# Side-chain swaps in a nanobody against the ATP synthase epsilon chain

The target is the bacterial ATP synthase epsilon chain.

Target sequence: MTDRFLLSVLTPDTKIFDGSVDHVAVSGDQGEFGVLPGHYPYITAVRPGALSLETKDGKQVWAVGPGFAQVAAEKVSIVVSSCRPVADIDVEASKQALAQAEKVLLDASPGDSEYADAEIEAAIALGEIVAAERLQG

Starting nanobody (VHH), numbered sequentially rather than by an antibody scheme: EVQLVESGGGLVQTGGSLRLSCTASGSISSFLIMGWYRQVPGTQYELVAGITRSGGTFYEDSVKGRFTISRDNAKNTLYLQMNSLKPEDTGMYYCAGVSTRTGDLSWGQGTQVTVSS

In silico complex, binder last:
């Protein structure tokens, strides 16, 4: 790869990545998409799933919750609700977390903080499951 | 479908302040994450600031310390307080949000900010 661009990946708590990459791929509205140098600028949603990036030192894969991405000629900024290395994910625990969140959604009222929290937990767990399954496929 | 409407832009001198507002047609608590983007003349869209439903915030380095994102769920409004404005901050400012239910992106039509020398 002869061209590189800057990538920032952020969660509410911390900056997960800030550096030069050859490639980044995330799940968007129309499925997974990749970003290469010189791409047209745009903004899009990030769906729960895998985020992969490639540096001179190799490939990294993360599980991400919902967020959005801004793509510009020299910089991509990705902001997500959660971001975990895919290697740290226990898929069975993620499935249990999703099932538990879904139970809360059935029992709680949409105006309750428990409902809102469960929506976020379900989305994060789904992203972990999807990301882990991508590596197995 | 939730619509977002920005307001509060205008003309201001260097060093001045503005507060942008973004009002949703539905509840802003339905968004997992909301943010402000801008298109500065001669540049591309860039992320300015974001806020999660739990209140966590993040900022582009060039605005950190000068801009503050916040929201008021009771008023159903997202805010961007912009202080110490510079001519480089001139641009069209957009509000955006990601739905917790669908993951869909909602995007406003923008409000113009112009910072004179």
């Amino acid at each position: 790869m002869t061209d590189r661009f800057l990538l920032s990946v952020l969660t509410p708590d911390t900056k997960i990545f800030d550096g030069s990459v050859d490639h980044v791929a995330v799940s968007g509205d129309q499925g997974e998409f990749g970003v290469l140098p010189g791409h047209y600028p745009y903004i899009t949603a990030v769906r729960p799933g895998a985020l992969s990036l490639e540096t001179k030192d190799g490939k990294q894969v993360w599980a991400v919750g919902p967020g959005f991405a801004q793509v510009a000629a020299e910089k991509v900024s990705i902001v997500v609700s959660s971001c975990r290395p895919v290697a740290d994910i226990d898929v069975e625990a993620s499935k249990q977390a999703l099932a538990q969140a879904e139970k809360v959604l059935l029992d709680a009222s949409p105006g309750d903080s428990e409902y809102a929290d469960a929506e976020i937990e379900a989305a994060i767990a789904l992203g972990e499951i999807v990301a882990a399954e991508r590596l197995q496929g | 479908e939730v619509q977002l409407v920005e307001s509060g832009g205008g003309l201001v001198q260097t060093g001045g302040s503005l507060r942008l507002s973004c009002t949703a047609s539905g509840s802003i608590s339905s968004f997992l994450i909301m943010g402000w983007y801008r298109q500065v003349p001669g540049t591309q869209y860039e992320l300015v600031a974001g806020i999660t439903r739990s209140g966590g915030t993040f900022y582009e380095d060039s605005v950190k310390g000068r801009f503050t994102i916040s929201r008021d769920n009771a008023k159903n409004t997202l805010y961007l307080q912009m202080n110490s404005l510079k001519p480089e901050d001139t641009g069209m400012y957009y509000c955006a949000g990601v739905s917790t239910r669908t993951g869909d992106l909602s995007w406003g039509q923008g409000t113009q900010v112009t910072v004179s020398s």

All structures and binding effects here are computed, not measured, and reflect how a structure prediction model rates each interface.

## CDR1 and the base of CDR3

The first candidate makes the swap L32→V in the binder's CDR1 and ranks about level with the starting design. L32 rests against target P66, S81 and I120. The shorter valine still reaches P66 and I120 but gives up S81, which suggests that this contact contributes little. The starting design remains the incumbent, the best design so far and the basis for the next swap.

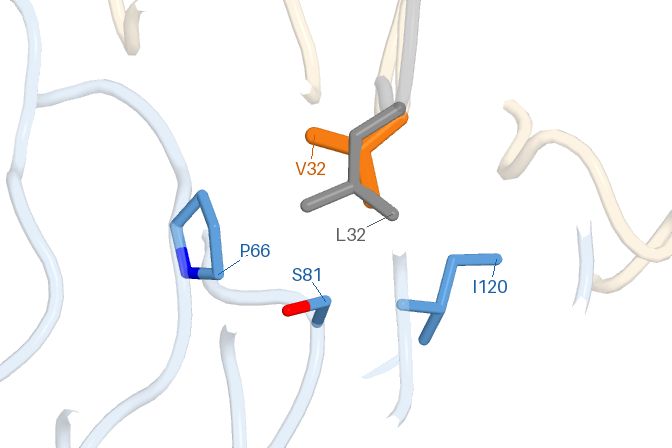
Binder L32→V beside target P66, S81 and I120, with the old side chain gray, the new one orange and target residues blue. In every panel, a dashed line is a polar contact in that particular model; the discussion ignores those that don't recur across predictions.

In CDR3, L105→Q is predicted to bind worse and is not kept. The leucine lies along target I43, T44 and A45, a largely nonpolar stretch of strand. With glutamine, the model finds no reliable bound arrangement, so there are no new contacts to interpret. A plausible cause is that a polar amide is a poor substitute for hydrocarbon on this surface.

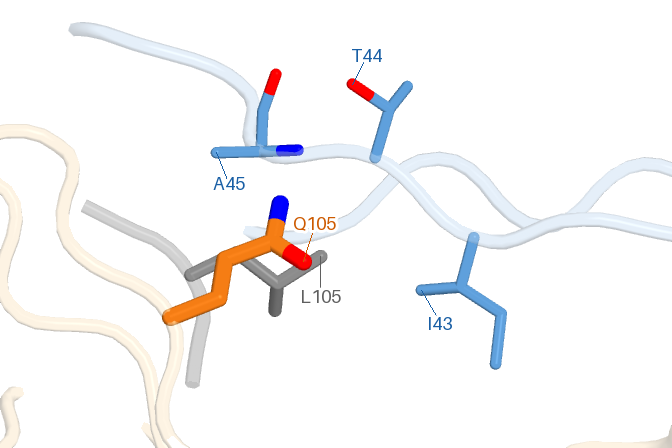
Binder L105→Q with target I43, T44 and A45.

The CDR1 swap G35→S ranks lower than the incumbent. G35 only grazes target F68, and the serine variant cannot be placed with confidence. Glycine's lack of a side chain may leave room that the target's ring needs, although the contacts alone do not establish this. G35 stays.

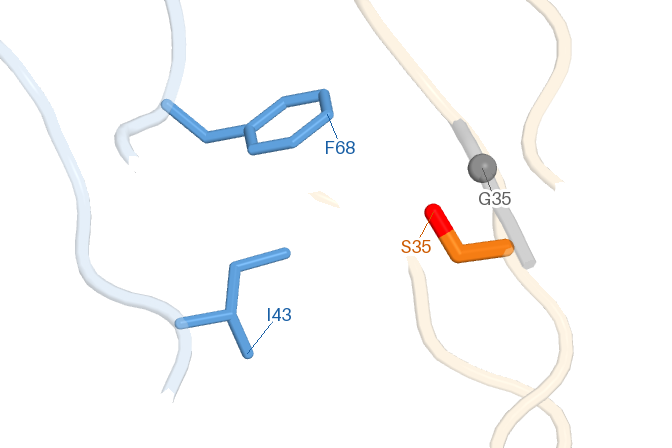
Binder G35→S near target I43 and F68.

L32→F, also in CDR1, ranks higher and becomes the incumbent. The phenylalanine keeps target P66 and I120, releases S81 and reaches E119 and A123 on a target helix. The larger ring appears well suited to spanning the space between that helix and the loop proline. Elsewhere, binder I33 gains target G67, binder Y45 gains target I43 and binder T52 picks up target S81, while binder L105 loses target A45.

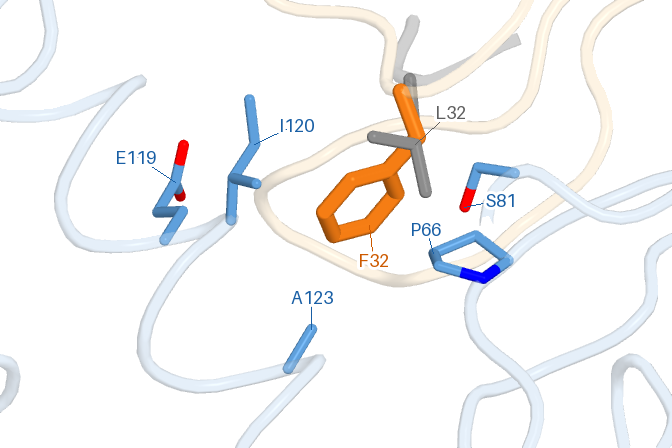
Binder L32→F among target P66, S81, E119, I120 and A123.

With L105→H in CDR3, predicted binding is far weaker. In the incumbent, L105 sits against target T44 and F68, whereas the histidine makes only glancing contact with target D29 and A45. Its flat, polar ring apparently cannot reproduce the leucine's packing. Together with the glutamine result, this suggests that the position needs a nonpolar side chain, and the swap is discarded.

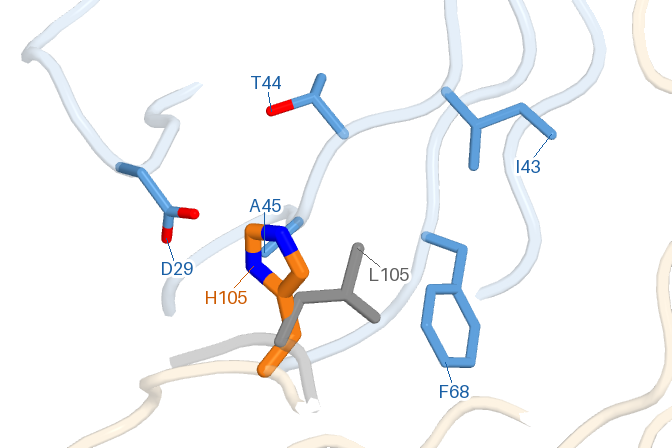
Binder L105→H with target D29, I43, T44, A45 and F68.

A96→I, at the start of CDR3, is inferior by the score and is dropped. Both side chains contact target F68, so the added bulk brings no new partner at this position. Binder F32 loses target A123, binder R53 loses target I120, and binder Y45 trades target I43 for P41. The branched isoleucine may push the binder into a less favorable seating.

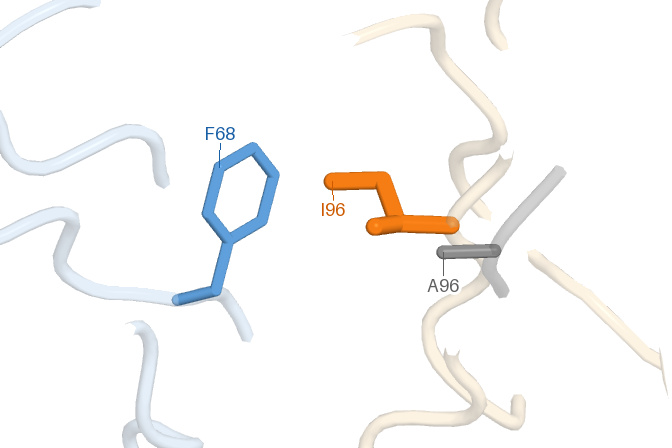
Binder A96→I next to target F68.

Back in CDR1, G35→R ranks far lower. The glycine's marginal contact with target F68 gives way to a complex too uncertain to interpret. Arginine is long and charged, and its penalty exceeds that of serine, as would be expected if there is little free space beside the target's ring. The incumbent keeps its glycine.

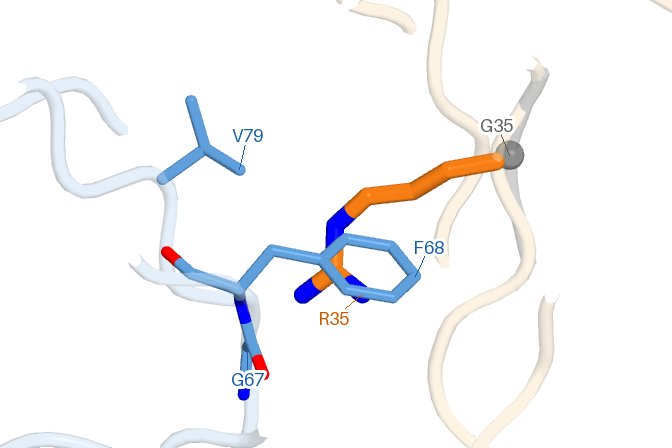
Binder G35→R, laid onto the earlier design's pose, with target G67, F68 and V79.

## CDR2 and the helix-facing side

The CDR2 swap F58→R is predicted to be very harmful and is rejected. F58 covers a patch formed by target L10, T11, P12 and V79, and the arginine variant yields no dependable binding geometry. A broad aromatic face suits these mostly nonpolar residues. A flexible, charged chain probably covers them less well and is more costly to remove from water.

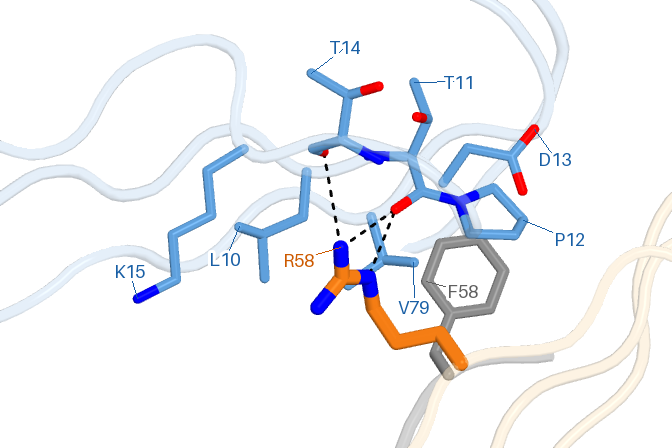
Binder F58→R with target L10, T11, P12, D13, T14, K15 and V79.

F32→Y in CDR1 leaves the ranking essentially unchanged. Tyrosine preserves the ring's packing against target P66, I120 and A123, and replaces the packing against target E119 with a hydrogen bond to its backbone. Meanwhile, binder T102 loses its backbone hydrogen bond to target R47. The gain and loss may offset each other, or the shared ring may be what matters. F32 is retained.

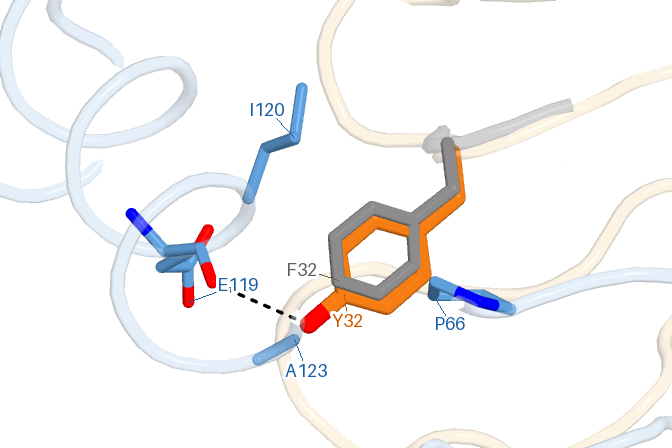
Binder F32→Y beside target P66, E119, I120 and A123.

The next candidate combines S54→R in CDR2 with L105→I in CDR3 and is predicted to bind better, so both swaps are carried forward. S54 has no consistent partner, whereas R54 lies against target I120 and forms a salt bridge with target E121. I105 keeps the leucine's contacts with target T44 and F68 and adds I43 and A45. Binder R53 switches its salt bridge from target D117 to E119, and binder L47 loses a backbone hydrogen bond to target Q70.

Both swaps make chemical sense: arginine complements an acidic helix, and isoleucine changes shape while staying nonpolar. Because neither is tested alone, the gain cannot be assigned to either.

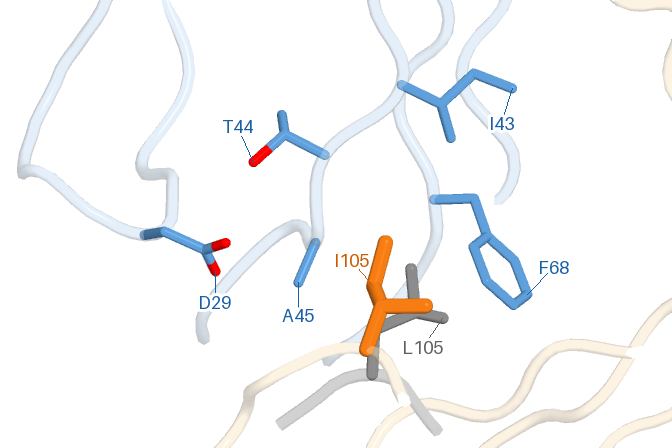
Binder L105→I with target D29, I43, T44, A45 and F68.

Pairing T52→I with T57→P in CDR2 gives a candidate that ranks far lower, and neither swap is kept. T52 contacts target P12 and S81, but isoleucine holds only P12. Binder position 57 merely brushes target P12 before and after. Binder F32 shifts from target E119 and A123 to G67 and S81, and binder L47 moves from target V79 to F68. The lost hydroxyl at 52 or proline's backbone constraint at 57 could be responsible, and the two effects cannot be separated.

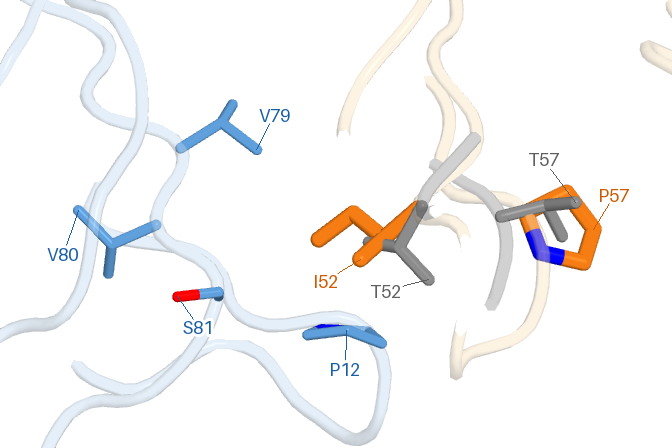
Binder T52→I and T57→P near target P12, V79, V80 and S81.

## CDR3 and the surface around target P66 and F68

G97→D in CDR3 is predicted to bind far worse. The glycine lightly touches target F68, while the aspartate finds no stable partner. Binder F32 slips from target E119 and A123 toward S81, and binder I33 loses target G67, although binder L47 regains its backbone hydrogen bond to target Q70. An added side chain may crowd this spot or alter the loop's shape, with the charge a possible further cost. The swap is set aside.

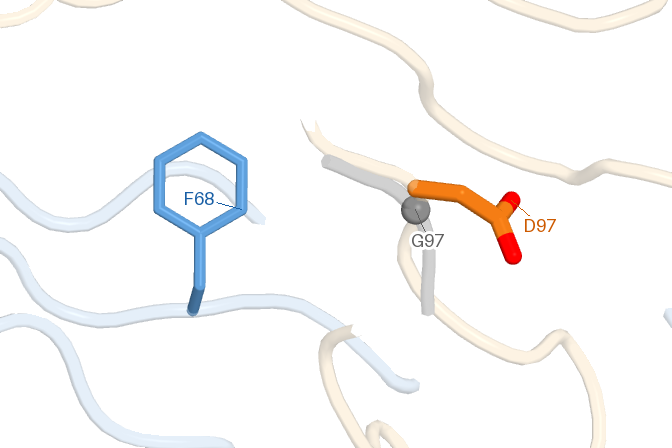
Binder G97→D near target F68.

Further along CDR3, G103→Y is superior by the score and joins the incumbent. The glycine only skims target D29, A45 and R47, whereas the tyrosine settles against target R47, P48 and P66. Proline rings and the long arginine side chain are good partners for an aromatic face. No other contacts change, so the benefit probably comes from this added packing.

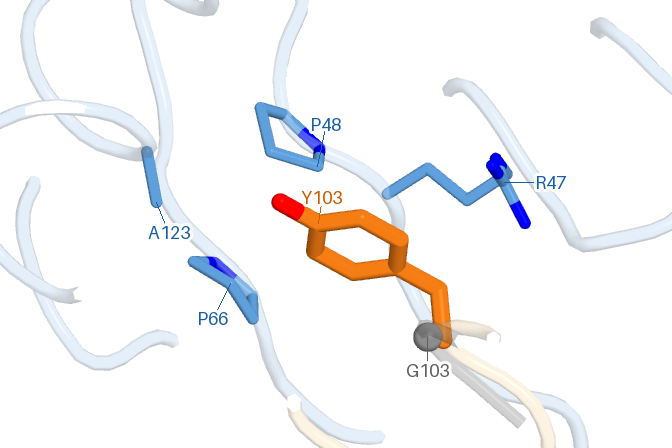
Binder G103→Y with target R47, P48, P66 and A123.

Predicted binding is much weaker after I33→S in CDR1, so I33 stays. Isoleucine fits against target G67 and F68, but serine retains only a faint contact with F68. Binder L47, T52 and F58 also lose target V79, S81 and T11, respectively. Binder F32 gains target I120 and binder L47 gains a backbone hydrogen bond to target Q70, evidently without compensating. The nonpolar bulk of I33 seems to support packing well beyond its own site.

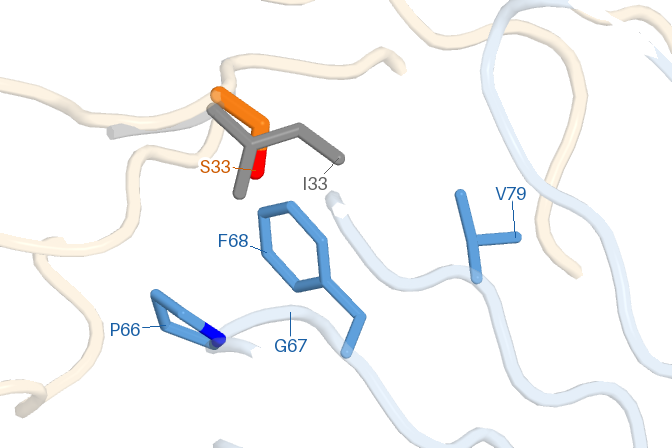
Binder I33→S beside target P66, G67, F68 and V79.

The CDR3 candidate Y103→L ranks lower and is not adopted. Leucine meets the same target residues as tyrosine, R47, P48 and P66, so the contacts do not explain the difference. One possibility is that a flat ring fits these loop residues more closely than a branched aliphatic chain does.

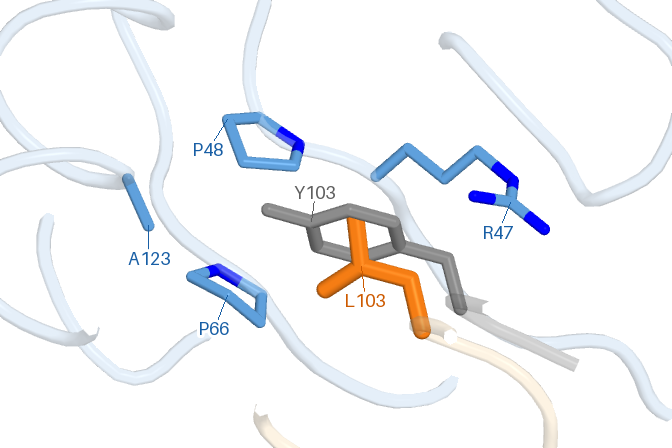
Binder Y103→L with target R47, P48, P66 and A123.

## Positions across the three CDRs

I28→L in CDR1 is predicted to be harmless but brings no gain. Neither residue makes a persistent contact with the target, and the two are alike in size and polarity. A neutral result is consistent with such a conservative change outside the contact surface. The incumbent keeps I28.

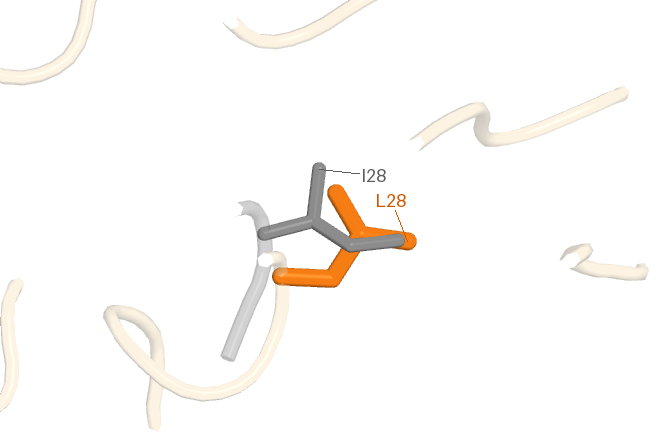
Binder I28→L, with no target residue close enough to be drawn.

G97→Y in CDR3 is far inferior by the score and is rejected. Despite its size, the tyrosine only grazes target F68, just as glycine does. Binder I33 loses target G67, binder L47 loses target V79, and the salt bridge from binder R53 to target E119 disappears. Since both an acidic and an aromatic residue fare badly here, the likely requirement is glycine's small size or backbone freedom.

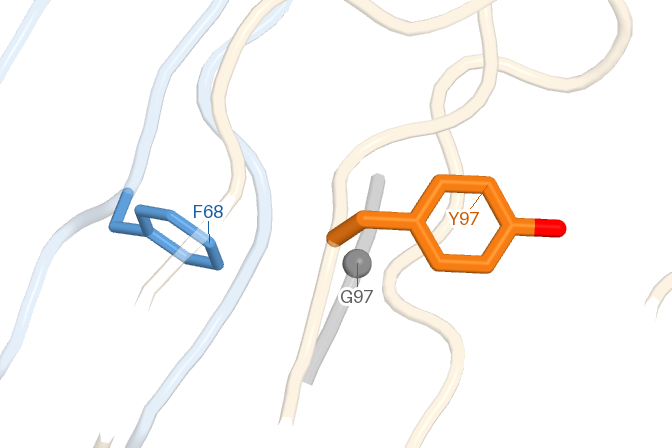
Binder G97→Y near target F68.

In CDR2, R53→S ranks about the same as the incumbent, which therefore stands. R53 lies against target A116 and I120 and forms a salt bridge with target E119. Serine keeps just a trace of contact with target I120, which binder F32 now engages. That adjustment may compensate, or the salt bridge may be worth little once competition from water is considered.

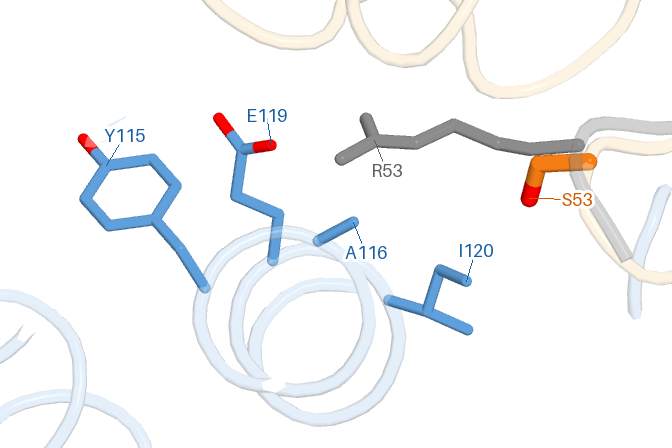
Binder R53→S with target Y115, A116, E119 and I120.

## The whole interface

The best design overall carries L32→F, S54→R, G103→Y and L105→I. It ranks far higher than the starting nanobody, and its interface is predicted with confidence.

Final sequence: EVQLVESGGGLVQTGGSLRLSCTASGSISSFFIMGWYRQVPGTQYELVAGITRRGGTFYEDSVKGRFTISRDNAKNTLYLQMNSLKPEDTGMYYCAGVSTRTYDISWGQGTQVTVSS

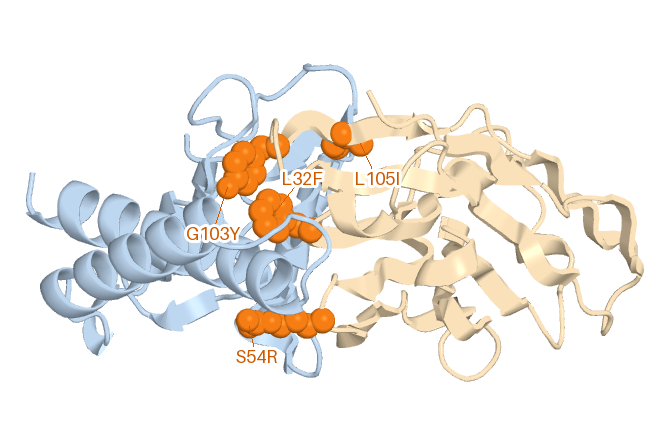
The whole final complex, with the target pale blue, the binder pale orange and side chains that differ from the start as orange spheres.

The predictions favor a binder with a snug, nonpolar center over target F68 and the strand from I43 to A45. Binder I33 supplies aliphatic bulk there, as does leucine or isoleucine at 105, while G35, A96 and G97 do best left small. Binder Y37, Y45, V98 and W107 also line this surface, although no swap tests them.

Around that center, the predictions favor aromatic rings on the target's proline-containing patches. These are phenylalanine or tyrosine at binder 32, between target P66 and the helix; phenylalanine at binder 58, over target P12 and V79; and tyrosine at binder 103, against target R47, P48 and P66. Arginine at binder 54 may help by pairing with target E121, but its support comes only in combination with I105. The arginine at binder 53 appears replaceable despite its salt bridge.

The changes predicted to be harmful, and so the ones to avoid, are polar side chains at binder 33 or 105, arginine in place of the ring at 58, the combination of I52 and P57, and added bulk at 35, 96 or 97, where the binder lies close to target F68.